The surface our binder covers has three parts: an aspartate-rich loop, a small hydrophobic patch along a strand, and a helical stretch where arginines sit beside nonpolar side chains. It belongs to a putative bacterial nucleotidyltransferase, and the binder is a nanobody.

The target sequence is: MKASEALDLHREEIRRIILANKAENPRVFGSVATGLDDEDSDLDILLDPTDGMDLFDLNGLANDLEELLHVSVDVITERSIRPRFRDSILSSTRPL

The starting nanobody is: QVQLVESGGGLVQAGDSLTLSCAASGRSIKRYNMGWFRQHPGKEREFVASISKLYGSIYYADSVKGRFTISRDDVKNMVYLQMNSLKPEDTAVYYCAADGSLFGSDDAGEYDYWGQGTQVTVSS

Co-folded model of the target and the binder:
């Protein structure tokens, strides 16, 4: 199953998991956002942390989503975006 | 695991063009940021060019901008480096490298997979 198909099937559950784990405003980027994903593609998620989110929370969120979706999931915040990628990622996101 | 094999190196004269190829096997290069590095005699490997898995973003070292072009063919599982206007200072062993992390890098230490290299020699 492609990451975009897994996203479409589980969109509400993904949002619920994200909100329950100290995060908000989830958006997709990468190949799912551009419609070029295949069965080897990751689901790339950009989100805004809320009070008290740390690396354990972020890693735990990614693991929970991978268990739900059975695709590789990257979860990042704006602060973790390397400067040379910031414009490309931020201009091409799509709301989750 | 991805395996990488470079080819296309050789002896050329200053001003000539040369195309290097990197054949990947074992895994699709779609999963990797791909880079070219080179090693001058007695020096550490230096960054030449990269093409990211994320949006296909391309980066060049200042010393090769405008002369070299990196590209990838995900269907053929190939990476290329077109080298134009070659100079004697381009003489080096050229390495293809792959990095599975989300973001690409100019840092050789972030690349996990490497080819054995191909020699390019540019005579004056």
């Amino acid at each position: 199953m492609k990451a975009s198909e897994a996203l479409d099937l589980h969109r509400e559950e993904i949002r619920r998991i994200i909100l329950a784990n100290k995060a908000e405003n989830p958006r997709v980027f990468g190949s799912v956002a551009t419609g070029l994903d295949d069965e080897d593609s990751d689901l790339d998620i950009l989100l805004d942390p809320t009070d008290g989110m740390d690396l354990f929370d972020l890693n735990g969120l990614a693991n929970d989503l991978e268990e739900l979706l059975h695709v590789s999931v990257d979860v990042i915040t704006e602060r973790s975006i390397r400067p040379r990628f910031r414009d490309s990622i931020l201009s091409s996101t799509r709301p989750l | 695991q991805v395996q990488l094999v470079e080819s296309g190196g050789g002896l050329v004269q200053a001003g000539d063009s040369l195309t290097l190829s990197c054949a990947a096997s074992g895994r699709s290069i779609k999963r990797y940021n791909m880079g070219w590095f080179r090693q001058h005699p007695g020096k550490e490997r230096e960054f030449v060019a990269s093409i990211s898995k994320l949006y296909g973003s391309i980066y060049y070292a200042d010393s090769v901008k405008g002369r070299f072009t990196i590209s990838r063919d995900d269907v053929k599982n190939m990476v290329y480096l077109q080298m134009n206007s070659l100079k004697p200072e381009d003489t080096a062993v050229y390495y293809c490298a792959a990095d599975g992390s989300l973001f690409g890098s100019d840092d050789a230490g972030e690349y996990d997979y490497w080819g054995q290299g191909t020699q390019v020699t540019v005579s004056s």

Every structure and outcome here is predicted by a model, and none comes from an experiment. Numbering runs sequentially along each chain, without an antibody scheme.

At the start, the nanobody's CDR1 faces the acidic loop, CDR2 lies mainly against the helical stretch, and CDR3 reaches both that stretch and the strand. We compare each mutant with the best design so far, which we call the reference. Substitutions are always in the binder.

We begin with Y55L+L102F. In CDR2, Y55 rests against the target's G30, S88 and I89, with hydrogen bonds to S92 and the G30 backbone. In CDR3, L102 covers the target's F29, D74 and I76. Predicted binding is greatly reduced. No reliable pose emerges, and with two substitutions at once, we cannot tell which does the damage.

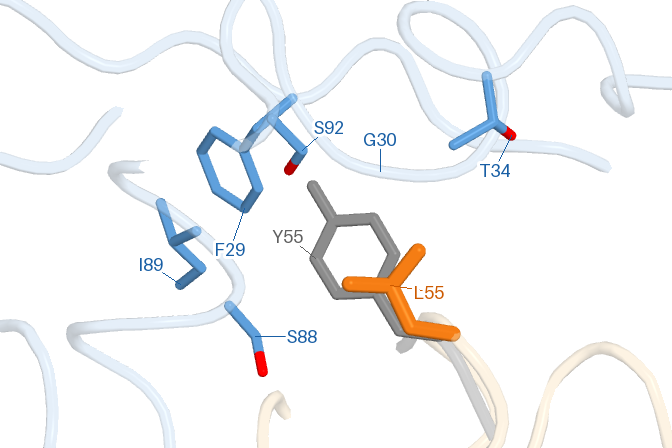
Y55L is laid onto the earlier pose near target G30, S88, I89 and S92, with the old side chain gray, the new one orange and target residues blue. In every panel, a dashed line is a polar contact in that particular model; the discussion ignores those that don't recur across predictions.

Y55I changes only the tyrosine that spans target G30 and the helix. Again, predicted binding is sharply reduced, and the nanobody cannot be placed with confidence. A short, branched side chain probably cannot stand in for the broad ring.

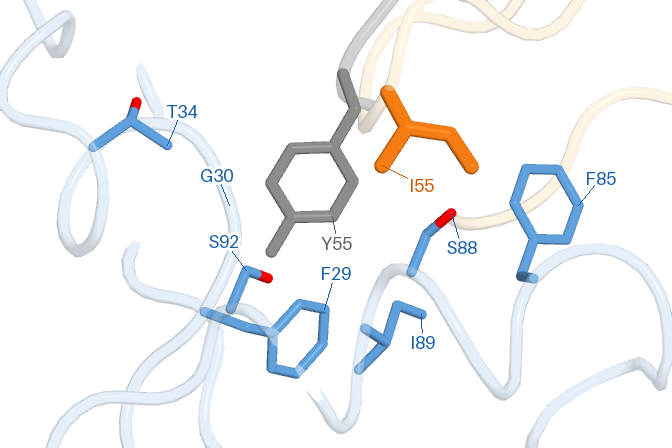
Y55I is shown among target G30, F85, S88, I89 and S92.

Next comes R31N+Y59Q. R31 in CDR1 hydrogen-bonds to the backbone of target D40, while Y59 in CDR2 leans on target R84. Predicted binding is improved, and this mutant becomes the reference. N31 hydrogen-bonds to target D38 and S41 and touches D40, while Q59 keeps the R84 contact and adds a hydrogen bond. Nearby, binder K30 gains a bond to the target's L36 backbone, and binder S57 gains one to R84. Amides both donate and accept hydrogen bonds, which may suit these polar sites, though neither substitution can be credited alone.

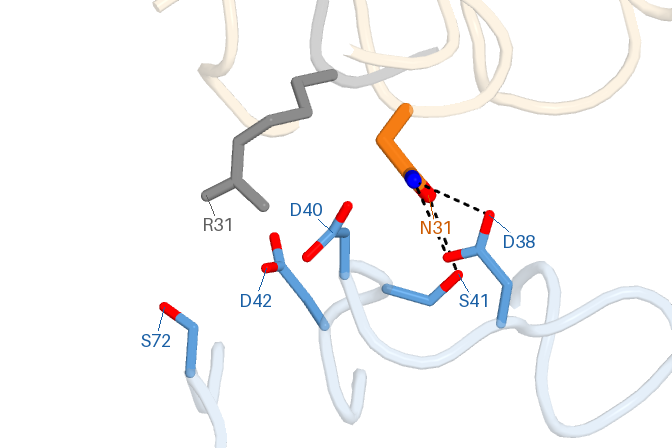
R31N is shown beside target D38, D40, S41 and D42.

S57E replaces a CDR2 serine that hydrogen-bonds to target R84 and touches F85. It leaves predicted binding essentially unchanged, so we keep the serine. The glutamate still touches F85 but bonds to target S88, forming no salt bridge with R84. This looks like an even trade of hydrogen bonds.

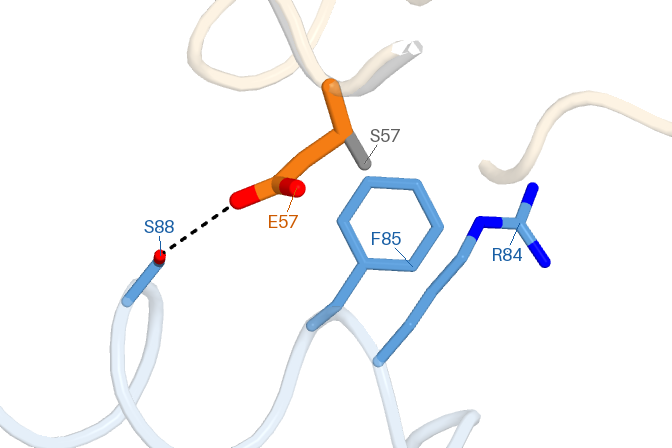
S57E is shown with target R84, F85 and S88.

Now take K30R in CDR1. The lysine lies against target D38, forms a salt bridge with it and bonds to the L36 backbone. Predicted binding is about the same, and the reference stands. Arginine keeps both partners but loses the salt bridge. Elsewhere, binder R27 gains a salt bridge to target D40 and binder F103 loses touch with target I89, so the changes may cancel.

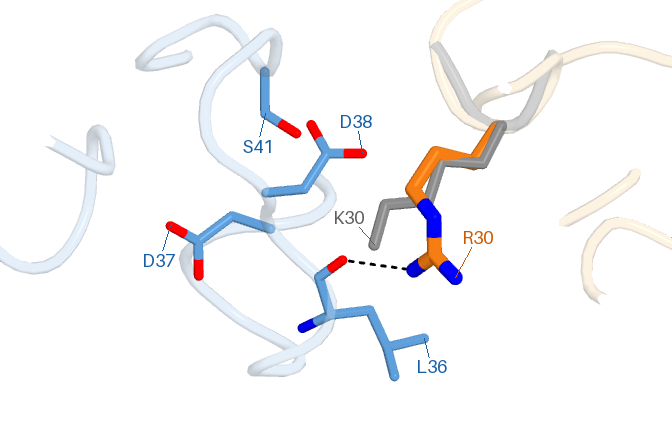
K30R is shown near target L36, D37, D38 and S41.

With S57N we return to the serine beside target R84 and F85. There is no clear change in predicted binding, and the substitution is not kept. Asparagine touches both residues and hydrogen-bonds to the side chain and backbone of R84, while binder R27 again pairs with target D40. The added contacts do not explain why nothing improves.

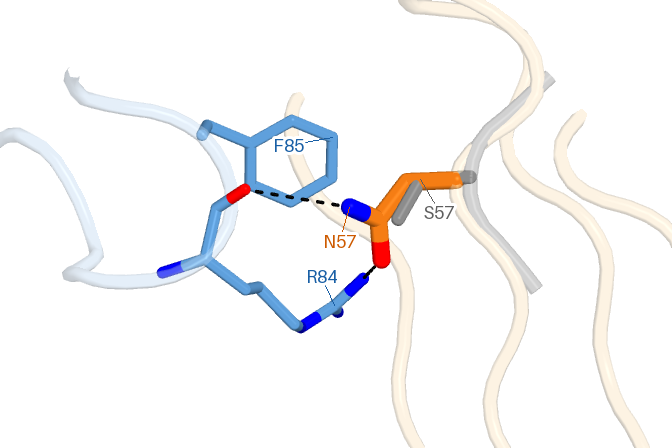
S57N is shown against target R84 and F85.

S57R puts a long, positive side chain in place of that serine and its bond to target R84. Here predicted binding is reduced. The arginine touches target F85 and bonds to S88 and the R84 backbone, but bringing two positive charges together plausibly costs more than those bonds return.

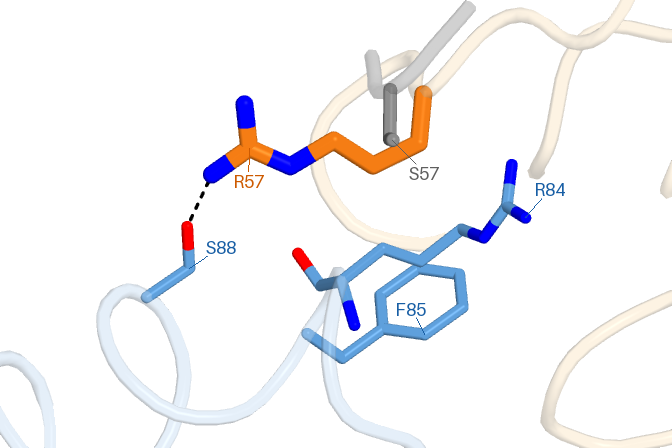
S57R is shown alongside target R84, F85 and S88.

In CDR3, L102H replaces the leucine that covers target F29, D74 and I76. Predicted binding is severely reduced, with no dependable pose to inspect. A polar ring probably matches this largely nonpolar patch poorly in both shape and chemistry.

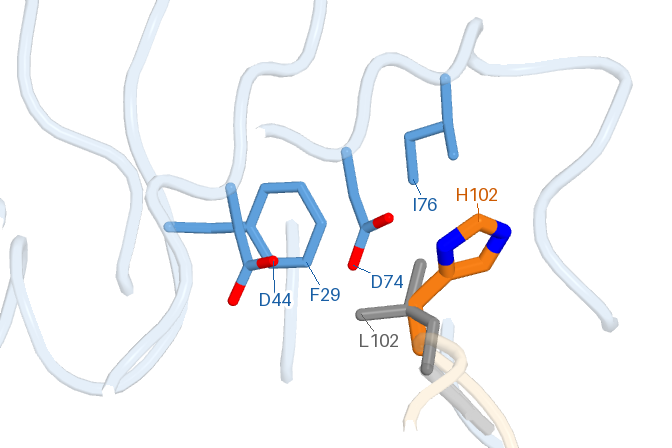
L102H is shown with target F29, D44, D74 and I76.

Y55H exchanges one ring for another. In the current reference, the tyrosine lies along target S88, I89 and S92, bonding to S92 and the G30 backbone. The result is greatly reduced predicted binding and an uncertain placement. Histidine is aromatic, but it may be too small and polar for this face of the helix.

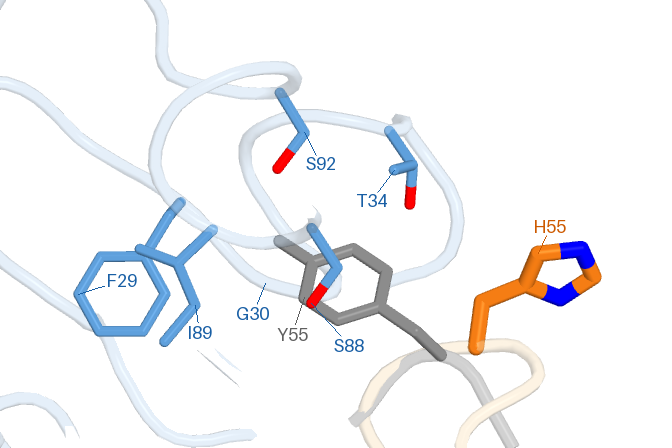
Y55H is shown near target G30, S88, I89 and S92.

G104Y adds a side chain to a CDR3 glycine whose backbone hydrogen-bonds to target R82. Predicted binding is strongly reduced. Without a trustworthy pose, we can only infer that the bulky ring crowds the region near target R84 or disturbs the binder's loop.

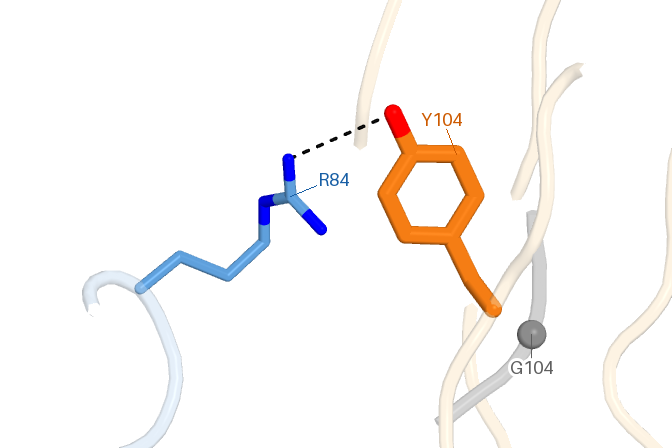
G104Y is shown next to target R84.

Consider S57F, which removes the serine hydroxyl bonded to target R84, next to F85. This improves predicted binding, and we carry it forward. The ring rests on both R84 and F85, and its neighbours adjust. The backbone of binder I58 bonds to R84 as Q59 lets go, and binder Y55 switches its backbone partner from target G30 to S88. A flat ring probably gains more by covering an arginine and a phenylalanine than the polar residues gain from their hydrogen bonds.

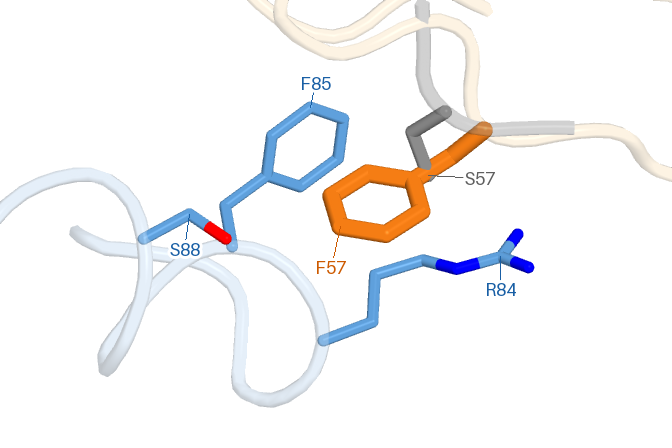
S57F is shown beside target R84, F85 and S88.

S28R+Y55A changes a CDR1 serine that only grazes target D38, along with the tyrosine that contacts target S88, I89 and S92. Predicted binding is reduced by a wide margin, and no convincing complex appears. Loss of the ring is the likely cause given the earlier mutants, although an effect of R28 cannot be excluded.

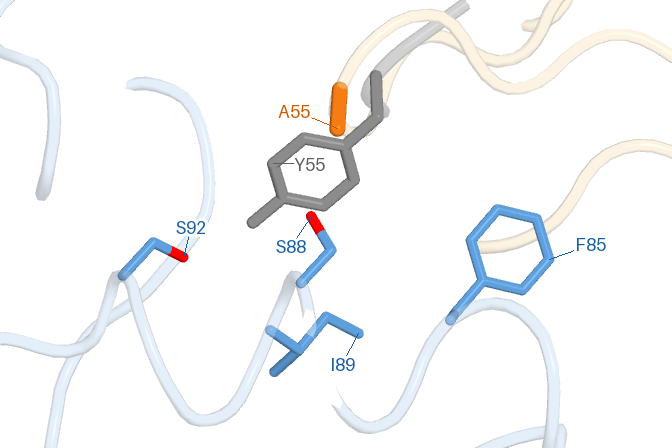
Y55A is shown with target F85, S88, I89 and S92.

Y55R replaces the same tyrosine, with its bonds to target S92 and the S88 backbone, by another large hydrogen-bond donor. It sharply reduces predicted binding and leaves the pose unresolved. Length and hydrogen-bonding capacity seem insufficient here when the side chain is flexible and charged.

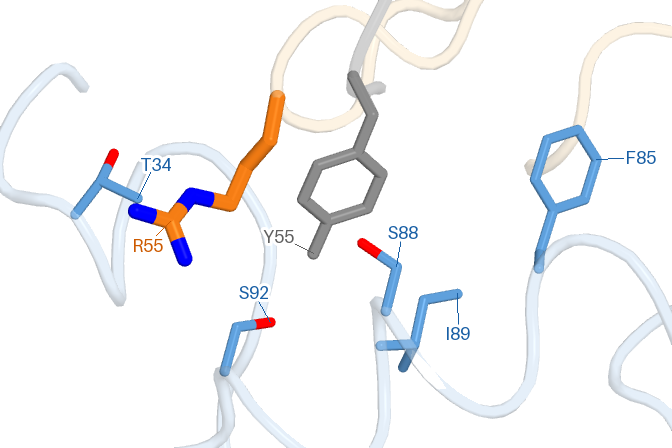
Y55R is shown among target T34, F85, S88, I89 and S92.

G104D revisits the glycine whose backbone bonds to target R82. Predicted binding is improved, giving us a new reference. Aspartate preserves that bond and adds a salt bridge to target R84, which also regains contact with binder Q59 and loses its bond to I58. So the position can accept a side chain, and a short acidic one likely works by complementing the nearby charge.

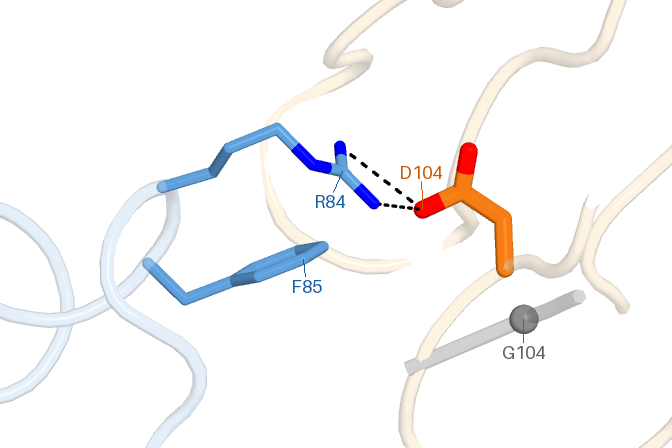
G104D is shown near target R84 and F85.

In Y55F+G100R, the tyrosine loses its hydroxyl, having been bonded to target S92 and the S88 backbone, and arginine replaces a CDR3 glycine that scarcely reaches target D42. The pair improves predicted binding, and both substitutions join the reference. F55 lies against target S88, I89 and S92, while R100 forms a salt bridge with D42 and bonds to the D40 backbone. We cannot divide the credit, but the result suggests that the six-membered ring matters more at position 55 than the hydroxyl does.

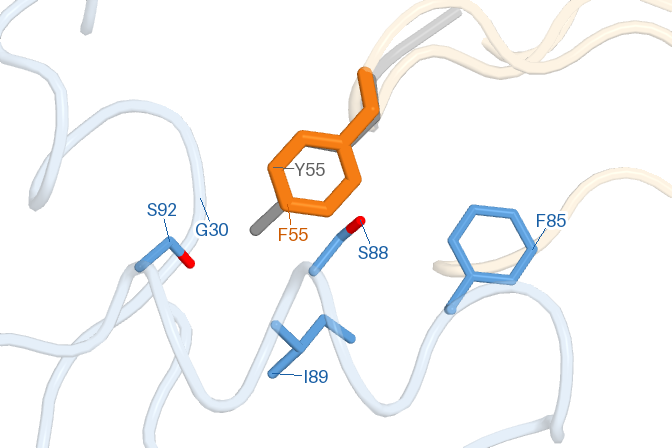
Y55F is shown with target G30, F85, S88, I89 and S92.

K30R+S52G alters the lysine that holds target L36 and D38, and a CDR2 serine that touches target F85. Predicted binding is reduced. R30 keeps only the L36 backbone bond, and G52 makes no lasting contact. New contacts from binder F55 to target F85 and from the D104 backbone to target R84 apparently fail to compensate. Since K30R alone is neutral in an earlier reference, S52G is a reasonable suspect, but the lost D38 contacts may also count.

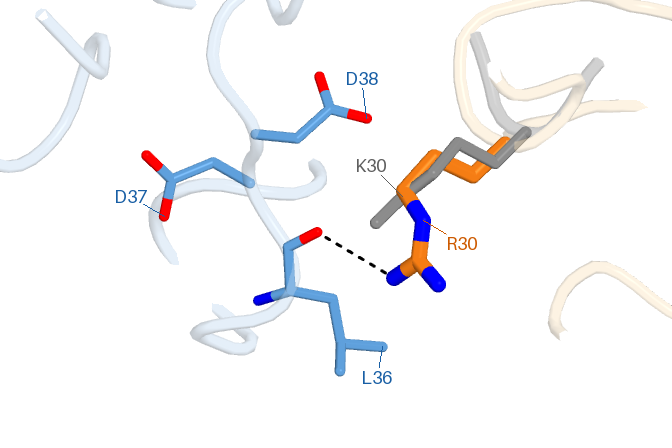
K30R is shown beside target L36, D37 and D38.

F57L+F103E replaces two rings: F57 on target R84, F85 and S88, and F103 of CDR3 on target R82, F85 and I89. Together they reduce predicted binding. L57 retains R84 and F85 and adds a backbone bond to R84, but loses S88. E103 gains a salt bridge and a hydrogen bond with R82, but loses I89. The polar gains probably do not repay the loss of aromatic cover around F85, though either substitution could be responsible.

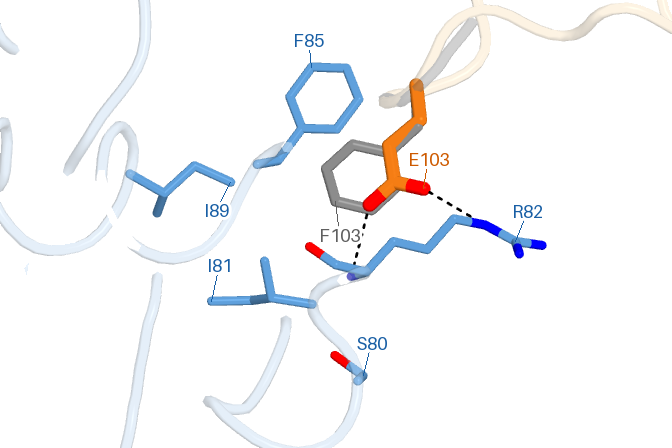
F103E is shown near target I81, R82, F85 and I89.

N31Y+Y32R changes neighbours in CDR1. N31 hydrogen-bonds to target D38 and S41, while Y32 has no consistent partner. Predicted binding is greatly reduced. Y31 spreads over the target's S31, D38, D40 and S41 and bonds to the L36 backbone, and R32 forms a salt bridge with D40. However, the asparagine's bonds are gone, and binder K30 loses its L36 bond and its packing against D38. The larger residues may be displacing a well-fitted polar network.

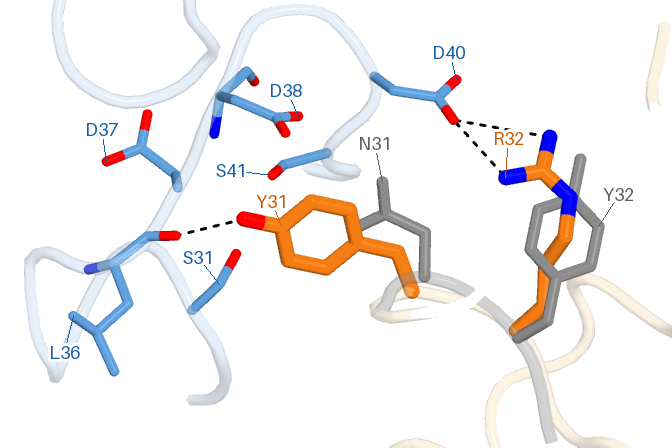
N31Y+Y32R is shown with target S31, L36, D38, D40 and S41.

The best design overall therefore carries R31N+Y55F+S57F+Y59Q+G100R+G104D. Its predicted binding is greatly improved over the start, and its interface is modelled with confidence.

Its sequence is: QVQLVESGGGLVQAGDSLTLSCAASGRSIKNYNMGWFRQHPGKEREFVASISKLFGFIQYADSVKGRFTISRDDVKNMVYLQMNSLKPEDTAVYYCAADRSLFDSDDAGEYDYWGQGTQVTVSS

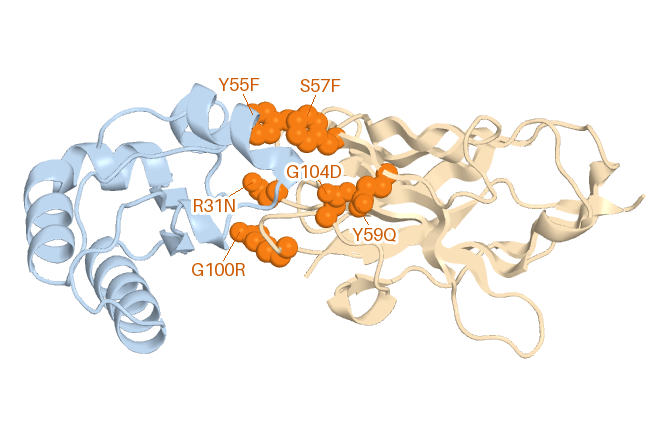
The whole final complex is shown with the target pale blue, the binder pale orange and the side chains that differ from the start as orange spheres.

So what does this target want from a binder? On the helical stretch, the predictions favor aromatic rings: phenylalanine or tyrosine at binder position 55 against target S88, I89 and S92, and phenylalanines at 57 and 103 around target F85. They favor keeping leucine at 102, over target F29 and I76. Around those contacts they favor complementary polar residues, with binder K30 and R100 facing target D38 and D42, a compact amide at 31 bonding to D38 and S41, and a short acid at 104 facing target R84. The support for N31, R100 and F103 comes only from paired substitutions.

The predictions argue against aliphatic, charged or smaller polar residues at 55, histidine at 102, a positive charge at 57, a bulky ring at 104, and crowding CDR1 against the acidic loop. They favor a new salt bridge when the existing ring contacts and polar network stay in place around it.